Side-chain edits to a minibinder against a DksA/TraR-type zinc finger protein

The starting design is a helical minibinder of 71 residues that lays its second and third helices against the target, a zinc finger DksA/TraR C4-type domain-containing protein from the Patescibacteria group. All structures and binding outcomes here are computational estimates, and none has been measured.

Starting design: NRELDRLLRLIAEAEDPSDAIAIIFAFAFVQGEVVEREYGGSERYAAARRAAKARFRRMVRQHIRDVRAAQ

Target: MLDKQKIKDKLEKERDMLLEELRDMGKLNSETGEWEATPEELDFPQSDQNDMADRFEDFEAKSSMLKTLEPRLQNILKALKSINKESFGRCEVCKKDIELARMDANPAARTCKKHLEN

The two are predicted to dock like this:
């Protein structure tokens, strides 16, 4: 049996942590609704080419993390919008209840283990 | 910490990448509570908090590498 209040609390905590990380690594583009990585700004001259290569790798790492975290945020927001619906916690493919252990570990899960997402 | 150890095992056992990332977030939250409990009010709090955040980011980067290697 799903404890919807406990699930809501977990979703809200994860949402808040995601937003903090997204703000640290990027900026929300209000026109597209997408998070975009922000490059590190420098106000003083670079010392050599290796410093520039390191900064490019940091930007790519931020971009890669944003691409992983942003879809997770969207799933959490979707789950929060639907948490009071009677269909919440049911697999979107087979309509059976999603396993309780899966919902405990991933409260934004949309499918059961037989119909894994992605 | 037994809860953190349990969460690490669940991350390793997760079959779906979306479950793995969710459990990494649960781990980060519990680790944050440990930092507050054990280091709150101490001179080492800021360093402990930075270390916990760095661990979270390393876990996410490792997850990304694991997903890419499986493709």
């Amino acid at each position: 049996m799903l404890d919807k209040q406990k699930i809501k609390d977990k979703l809200e905590k994860e949402r808040d942590m995601l937003l903090e990380e997204l703000r640290d690594m990027g900026k929300l583009n209000s026109e597209t609704g997408e998070w975009e990585a922000t490059p590190e700004e420098l106000d003083f001259p670079q010392s050599d080419q290796n410093d520039m290569a390191d900064r490019f790798e940091d930007f790519e790492a931020k971009s890669s993390m944003l691409k992983t975290l942003e879809p997770r945020l969207q799933n959490i927001l979707k789950a929060l919008k639907s948490i009071n619906k009677e269909s919440f916690g049911r697999c979107e493919v087979c309509k059976k209840d999603i396993e309780l252990a899966r919902m405990d570990a991933n409260p934004a899960a949309r499918t059961c283990k037989k119909h894994l997402e992605n | 910490n037994r809860e953190l150890d349990r969460l690490l095992r669940l991350i390793a056992e997760a079959e779906d990448p979306s479950d793995a990332i969710a459990i990494i977030f649960a781990f980060a939250f519990v680790q944050g509570e440990v930092v507050e409990r054990e280091y709150g009010g101490s001179e080492r709090y800021a360093a402990a908090r930075r270390a916990a955040k760095a661990r979270f980011r390393r876990m996410v980067r490792q997850h990304i590498r694991d997903v890419r290697a499986a493709q």

On binder helix 2, Phe25 rests against target Met17, Leu18 and Leu69, while binder Asp19 and the nearby loop residue Asp16 pair with target Arg102. Helix 3 presents Arg49, Lys53 and Arg57 to an acidic patch of target Glu20, Glu21 and Asp24, and its Val60 and Ile64 cover target Met65.

1. The predicted outcome of F56A is a large loss of binding relative to the starting design. Binder Phe56, on helix 3, lies against target Glu21, and with alanine there no reliable bound pose emerges. The ring probably fills space that a methyl group cannot.

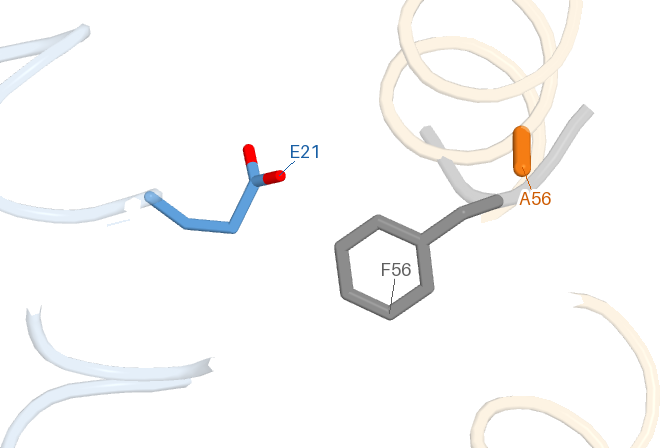
F56A laid onto the earlier design's pose, with the old side chain in gray, the new one in orange and target Glu21 in blue. Each close-up shows one of several predicted models, with close polar atoms joined by dashes; the description keeps to bonds found in a majority of the models.

2. With D19Q and V60F, the binder is predicted to bind far less avidly than the starting design, and it cannot be placed with confidence. Glutamine removes the charge that pairs binder Asp19 with target Arg102, and phenylalanine may crowd target Met65 where binder Val60 fits. Either edit could be responsible.

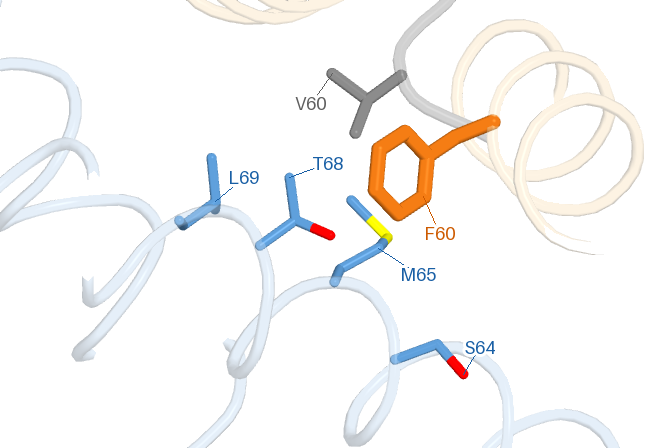
V60F beside target Ser64, Met65, Thr68 and Leu69.

3. According to the prediction, A26E makes the binder no better or worse at holding the target. Binder Ala26, on helix 2, has no steady contact, whereas glutamate forms a salt bridge with target Lys13. Binder Ser18 also gains hydrogen bonds to target Asn106. These polar pairings may only repay the cost of displacing water, and the starting design is retained.

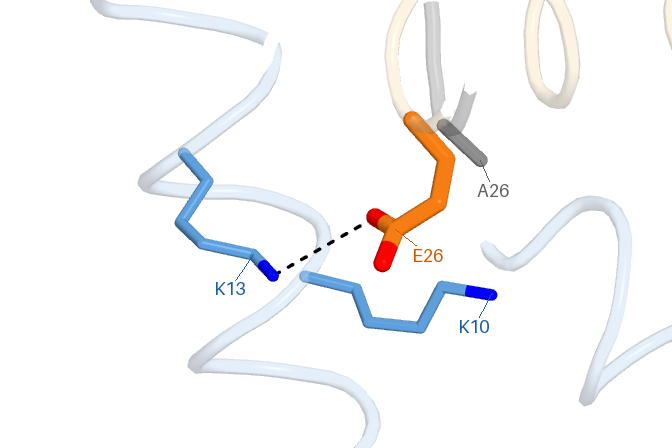
A26E beside target Lys10 and Lys13.

4. Compared with the starting design, I23Y with R61L is predicted to bind better. Binder Tyr23 touches target Ala105, as isoleucine does. On helix 3, Leu61 keeps the arginine's contact with target Met65 and adds target Ala61, while binder Phe56 gains target Met17. Broader nonpolar packing is a plausible cause, though neither edit can be credited alone. Both are carried forward.

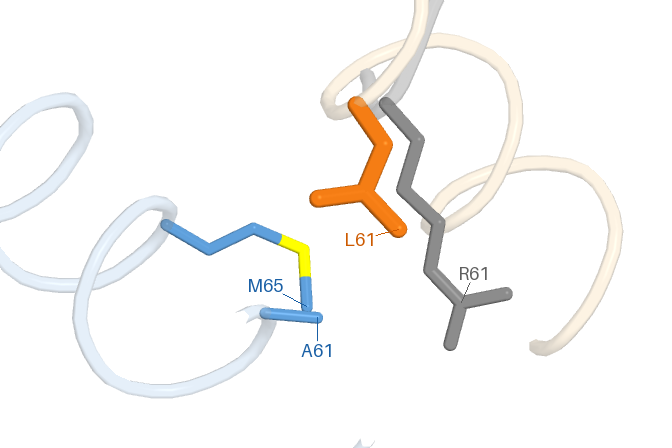
R61L beside target Ala61 and Met65.

5. K53Q and V60A together are expected to weaken the complex greatly relative to the best design so far, design 4. Binder Lys53 forms salt bridges with target Glu20 and Asp24, which glutamine exchanges for a hydrogen bond to target Glu21. Binder Ala60 still reaches target Met65, but offers less surface than valine. Lost charge pairing, thinner packing or both may explain the drop.

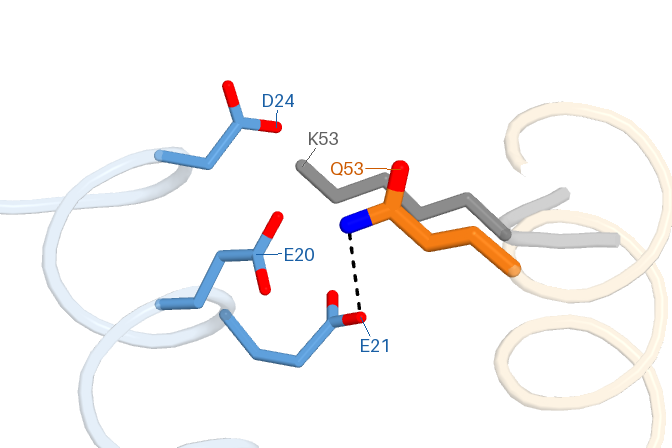
K53Q beside target Glu20, Glu21 and Asp24.

6. The computed outcome of D16E with S18Y is a loss of binding against design 4. In the binder loop, Glu16 rests on target Leu116 and gives up the aspartate's bonds to target Arg102 and the Glu117 backbone. Binder Tyr18 leans on target Glu117 in place of serine's hydrogen bonds to target Arg72 and Asn106. The longer side chains seem to disturb this polar cluster, and new contacts on helix 3 do not compensate.

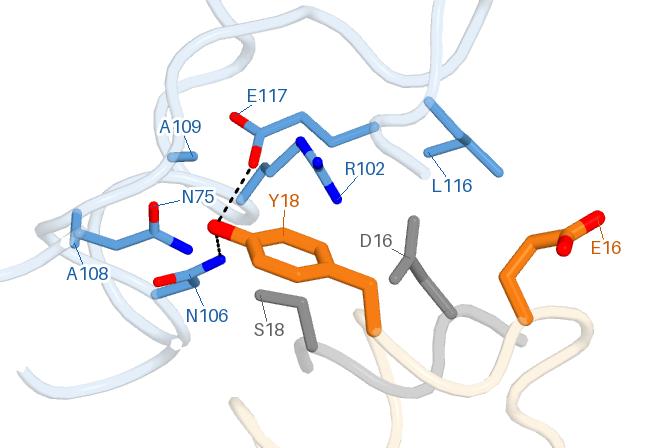
S18Y and D16E with nearby target residues, including Arg102, Asn106, Leu116 and Glu117.

7. With I21L, the modelled binder may well bind more avidly than design 4. Both side chains at this helix 2 position lie against target Arg72, so the contacts do not explain the gain. Leucine generally suits a helix better than isoleucine, which could contribute. The edit is carried forward.

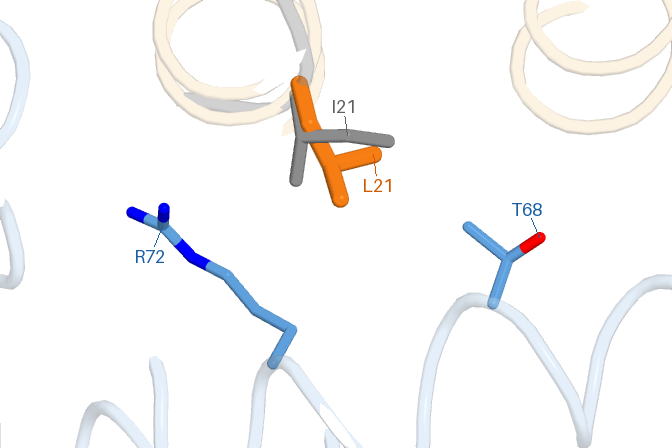
I21L beside target Thr68 and Arg72.

8. According to the prediction, A22Q with L61Q makes the binder far worse than design 7 at holding the target. Binder Gln22 adds a hydrogen bond to target Asn106, but binder Ser18 loses its own to target Asn106 and Arg72. Binder Gln61 keeps target Met65 and loses target Ala61. Crowding at the first site and polarity at the second are both possible causes.

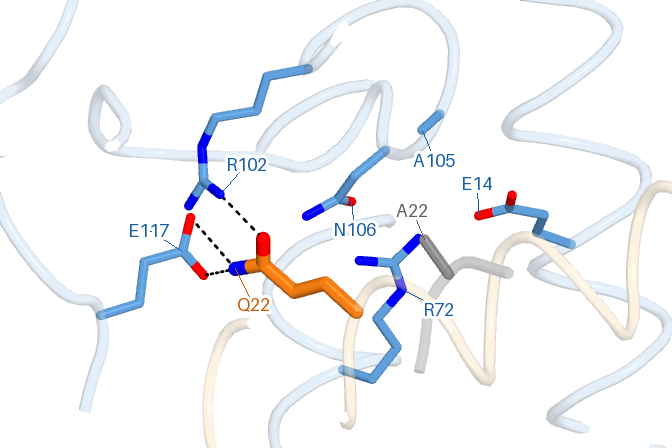
A22Q with nearby target residues, including Arg72, Ala105 and Asn106.

9. Set against design 7, F56Y is predicted to bind worse. Binder Phe56 touches target Met17 and Glu21, whereas tyrosine hydrogen-bonds to Glu21 and no longer meets Met17. The new bond apparently does not make up for the lost nonpolar contact.

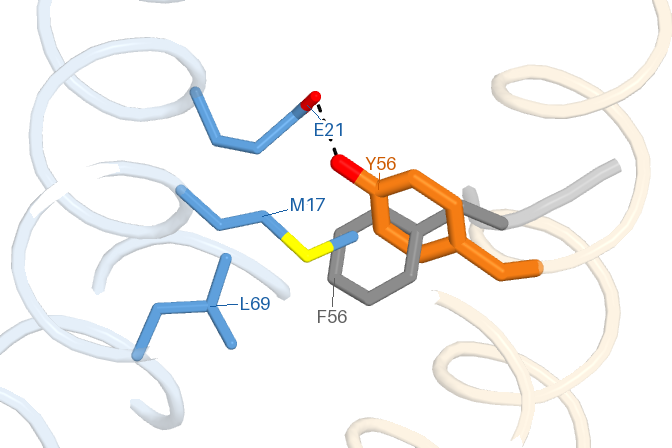
F56Y beside target Met17, Glu21 and Leu69.

10. L21S is expected to leave the complex much weaker than in design 7. Binder Leu21 lies along target Arg72, while serine makes no lasting contact. Binder Asp16 also loses its salt bridge to target Arg102, and binder Ser18 loses hydrogen bonds to target Arg72 and Asn106. Serine is probably too short and polar to cover the nonpolar stem of Arg72.

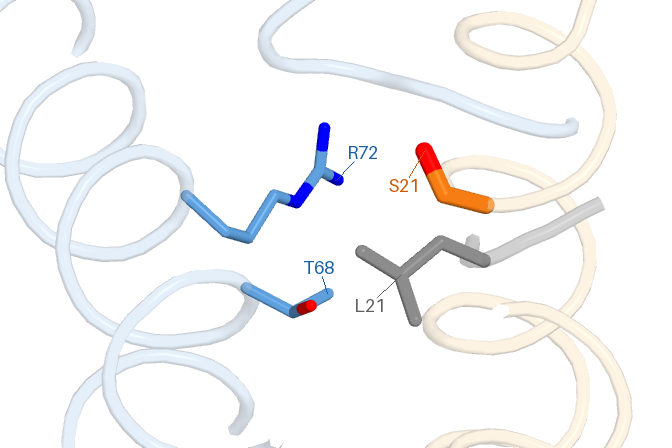
L21S beside target Thr68 and Arg72.

11. The predicted outcome of S18E is a loss of binding relative to design 7. Binder Ser18 hydrogen-bonds to target Arg72 and Asn106, but glutamate only grazes them and target Asn75. Binder Phe29 also parts from target Glu14 and Met17. Although its charge complements arginine, glutamate may be too long for this spot.

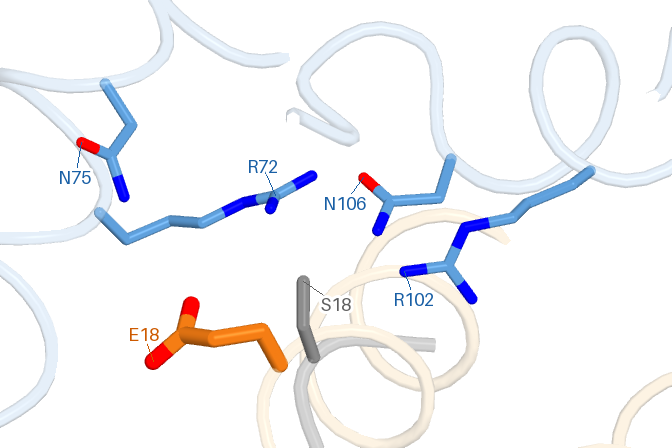
S18E beside target Arg72, Asn75, Arg102 and Asn106.

12. With R57M, the modelled binder may well bind less avidly than design 7. Methionine on helix 3 keeps the contact with target Met65 and adds target Met25, but cannot form the arginine's salt bridge with target Glu21. Positive charge beside the acidic patch appears to be worth more than the added packing.

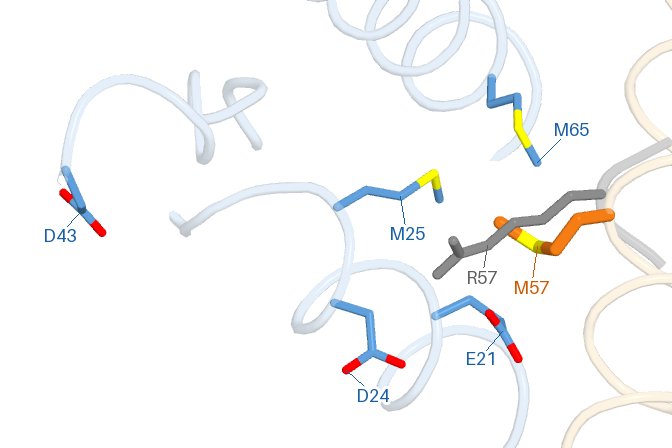
R57M with nearby target residues, including Glu21, Asp24, Met25 and Met65.

13. According to the prediction, F25V makes the binder better than design 7 at holding the target. Valine on helix 2 keeps target Glu14 and Leu18 but lets go of target Met17. Binder Arg6, on helix 1, gains a salt bridge with target Asp104, although binder Glu3 also nears that like charge, and binder Leu21 reaches target Thr68. The polar bonds of binder Asp16 and Ser18 lost in design 10 are lost here too, which suggests they are dispensable. The smaller side chain may let the binder settle differently, and the edit is carried forward.

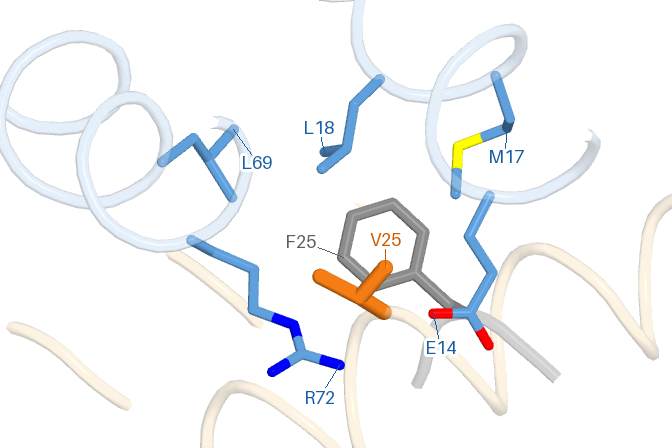
F25V with nearby target residues, including Glu14, Met17 and Leu18.

14. Compared with the best design so far, design 13, D19W is predicted to bind far worse. Binder Asp19 forms a salt bridge with target Arg102, and the tryptophan variant yields no dependable pose. Loss of the charge would also fit design 2, though the bulky ring may add a clash.

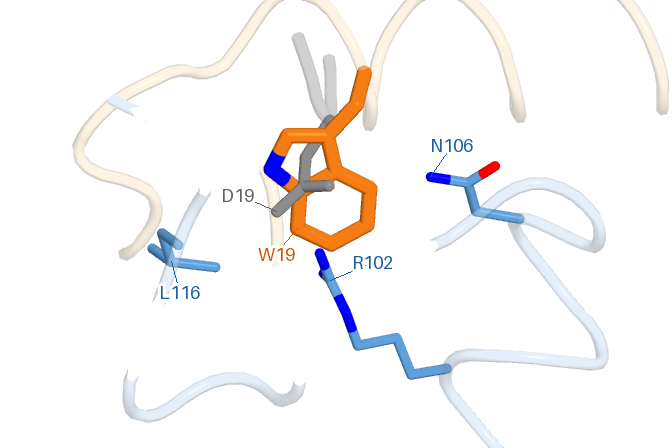
D19W laid onto the earlier design's pose, beside target Arg102, Asn106 and Leu116.

15. F29D is expected to leave the complex about as strong as in design 13. Aspartate on helix 2 touches target Lys13 and Glu14, as phenylalanine does, but brings a like charge close to Glu14. Salt bridges gained from binder Glu33 to target Lys13 and from binder Arg57 to target Glu21 may offset this. The edit is not kept.

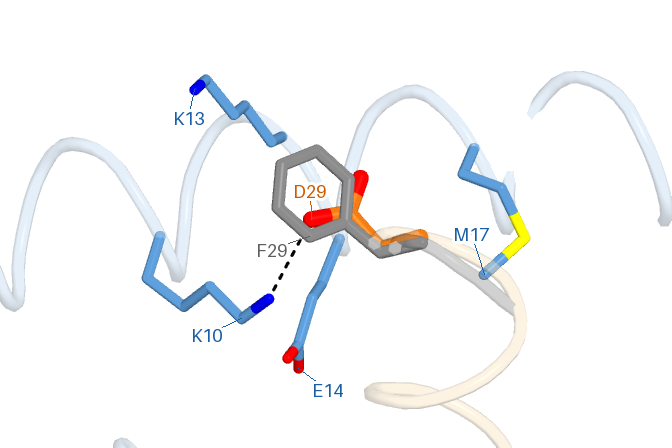
F29D beside target Lys10, Lys13, Glu14 and Met17.

16. The computed outcome of S18D is no real change in binding from design 13. There, binder Ser18 only brushes target Glu117, so it probably has little to lose. Aspartate sits near the like charge of Glu117 at no evident cost, and the edit is not kept.

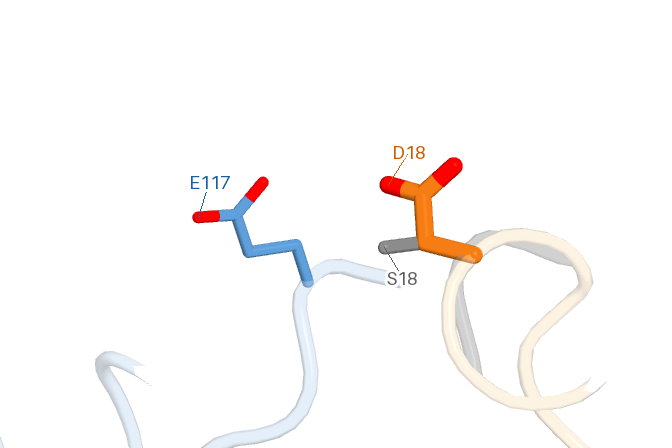
S18D beside target Glu117.

Design 13 is the best overall and carries I21L, I23Y, F25V and R61L. Its interface is modelled with confidence, and it is predicted to bind far better than the starting design.

Final design: NRELDRLLRLIAEAEDPSDALAYIVAFAFVQGEVVEREYGGSERYAAARRAAKARFRRMVLQHIRDVRAAQ

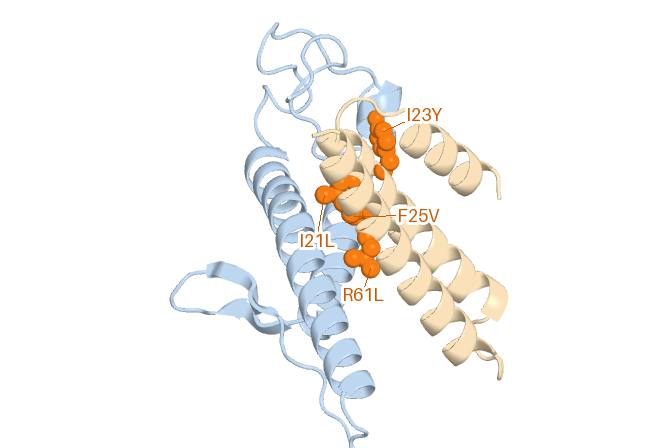
The whole final complex, with the target in pale blue, the binder in pale orange and the side chains that differ from the start as orange spheres.

The predictions favor a binder with nonpolar packing flanked by complementary charges. On helix 3, they favor phenylalanine over alanine or tyrosine at position 56, and the best design covers target Met65 with the aliphatic Val60, Leu61 and Ile64. Binder Arg49, Lys53 and Arg57 supply positive charge by the target's acidic patch. Of these positions, only 56 and 57 are tested alone, and the roles of 49 and 64 rest on contacts only.

On helix 2, the predictions favor aspartate at position 19 for target Arg102, leucine at 21 against target Thr68 and Arg72, and valine over phenylalanine at 25. Binder Ala22 and Tyr23 are supported only by paired edits, while positions 26 and 29 tolerate an acidic residue without benefit. The changes to avoid are removing the charges that face target Arg102 or the acidic patch, making binder positions 21 or 56 smaller or more polar, and placing a long side chain at binder position 18 when its serine is hydrogen-bonded to the target.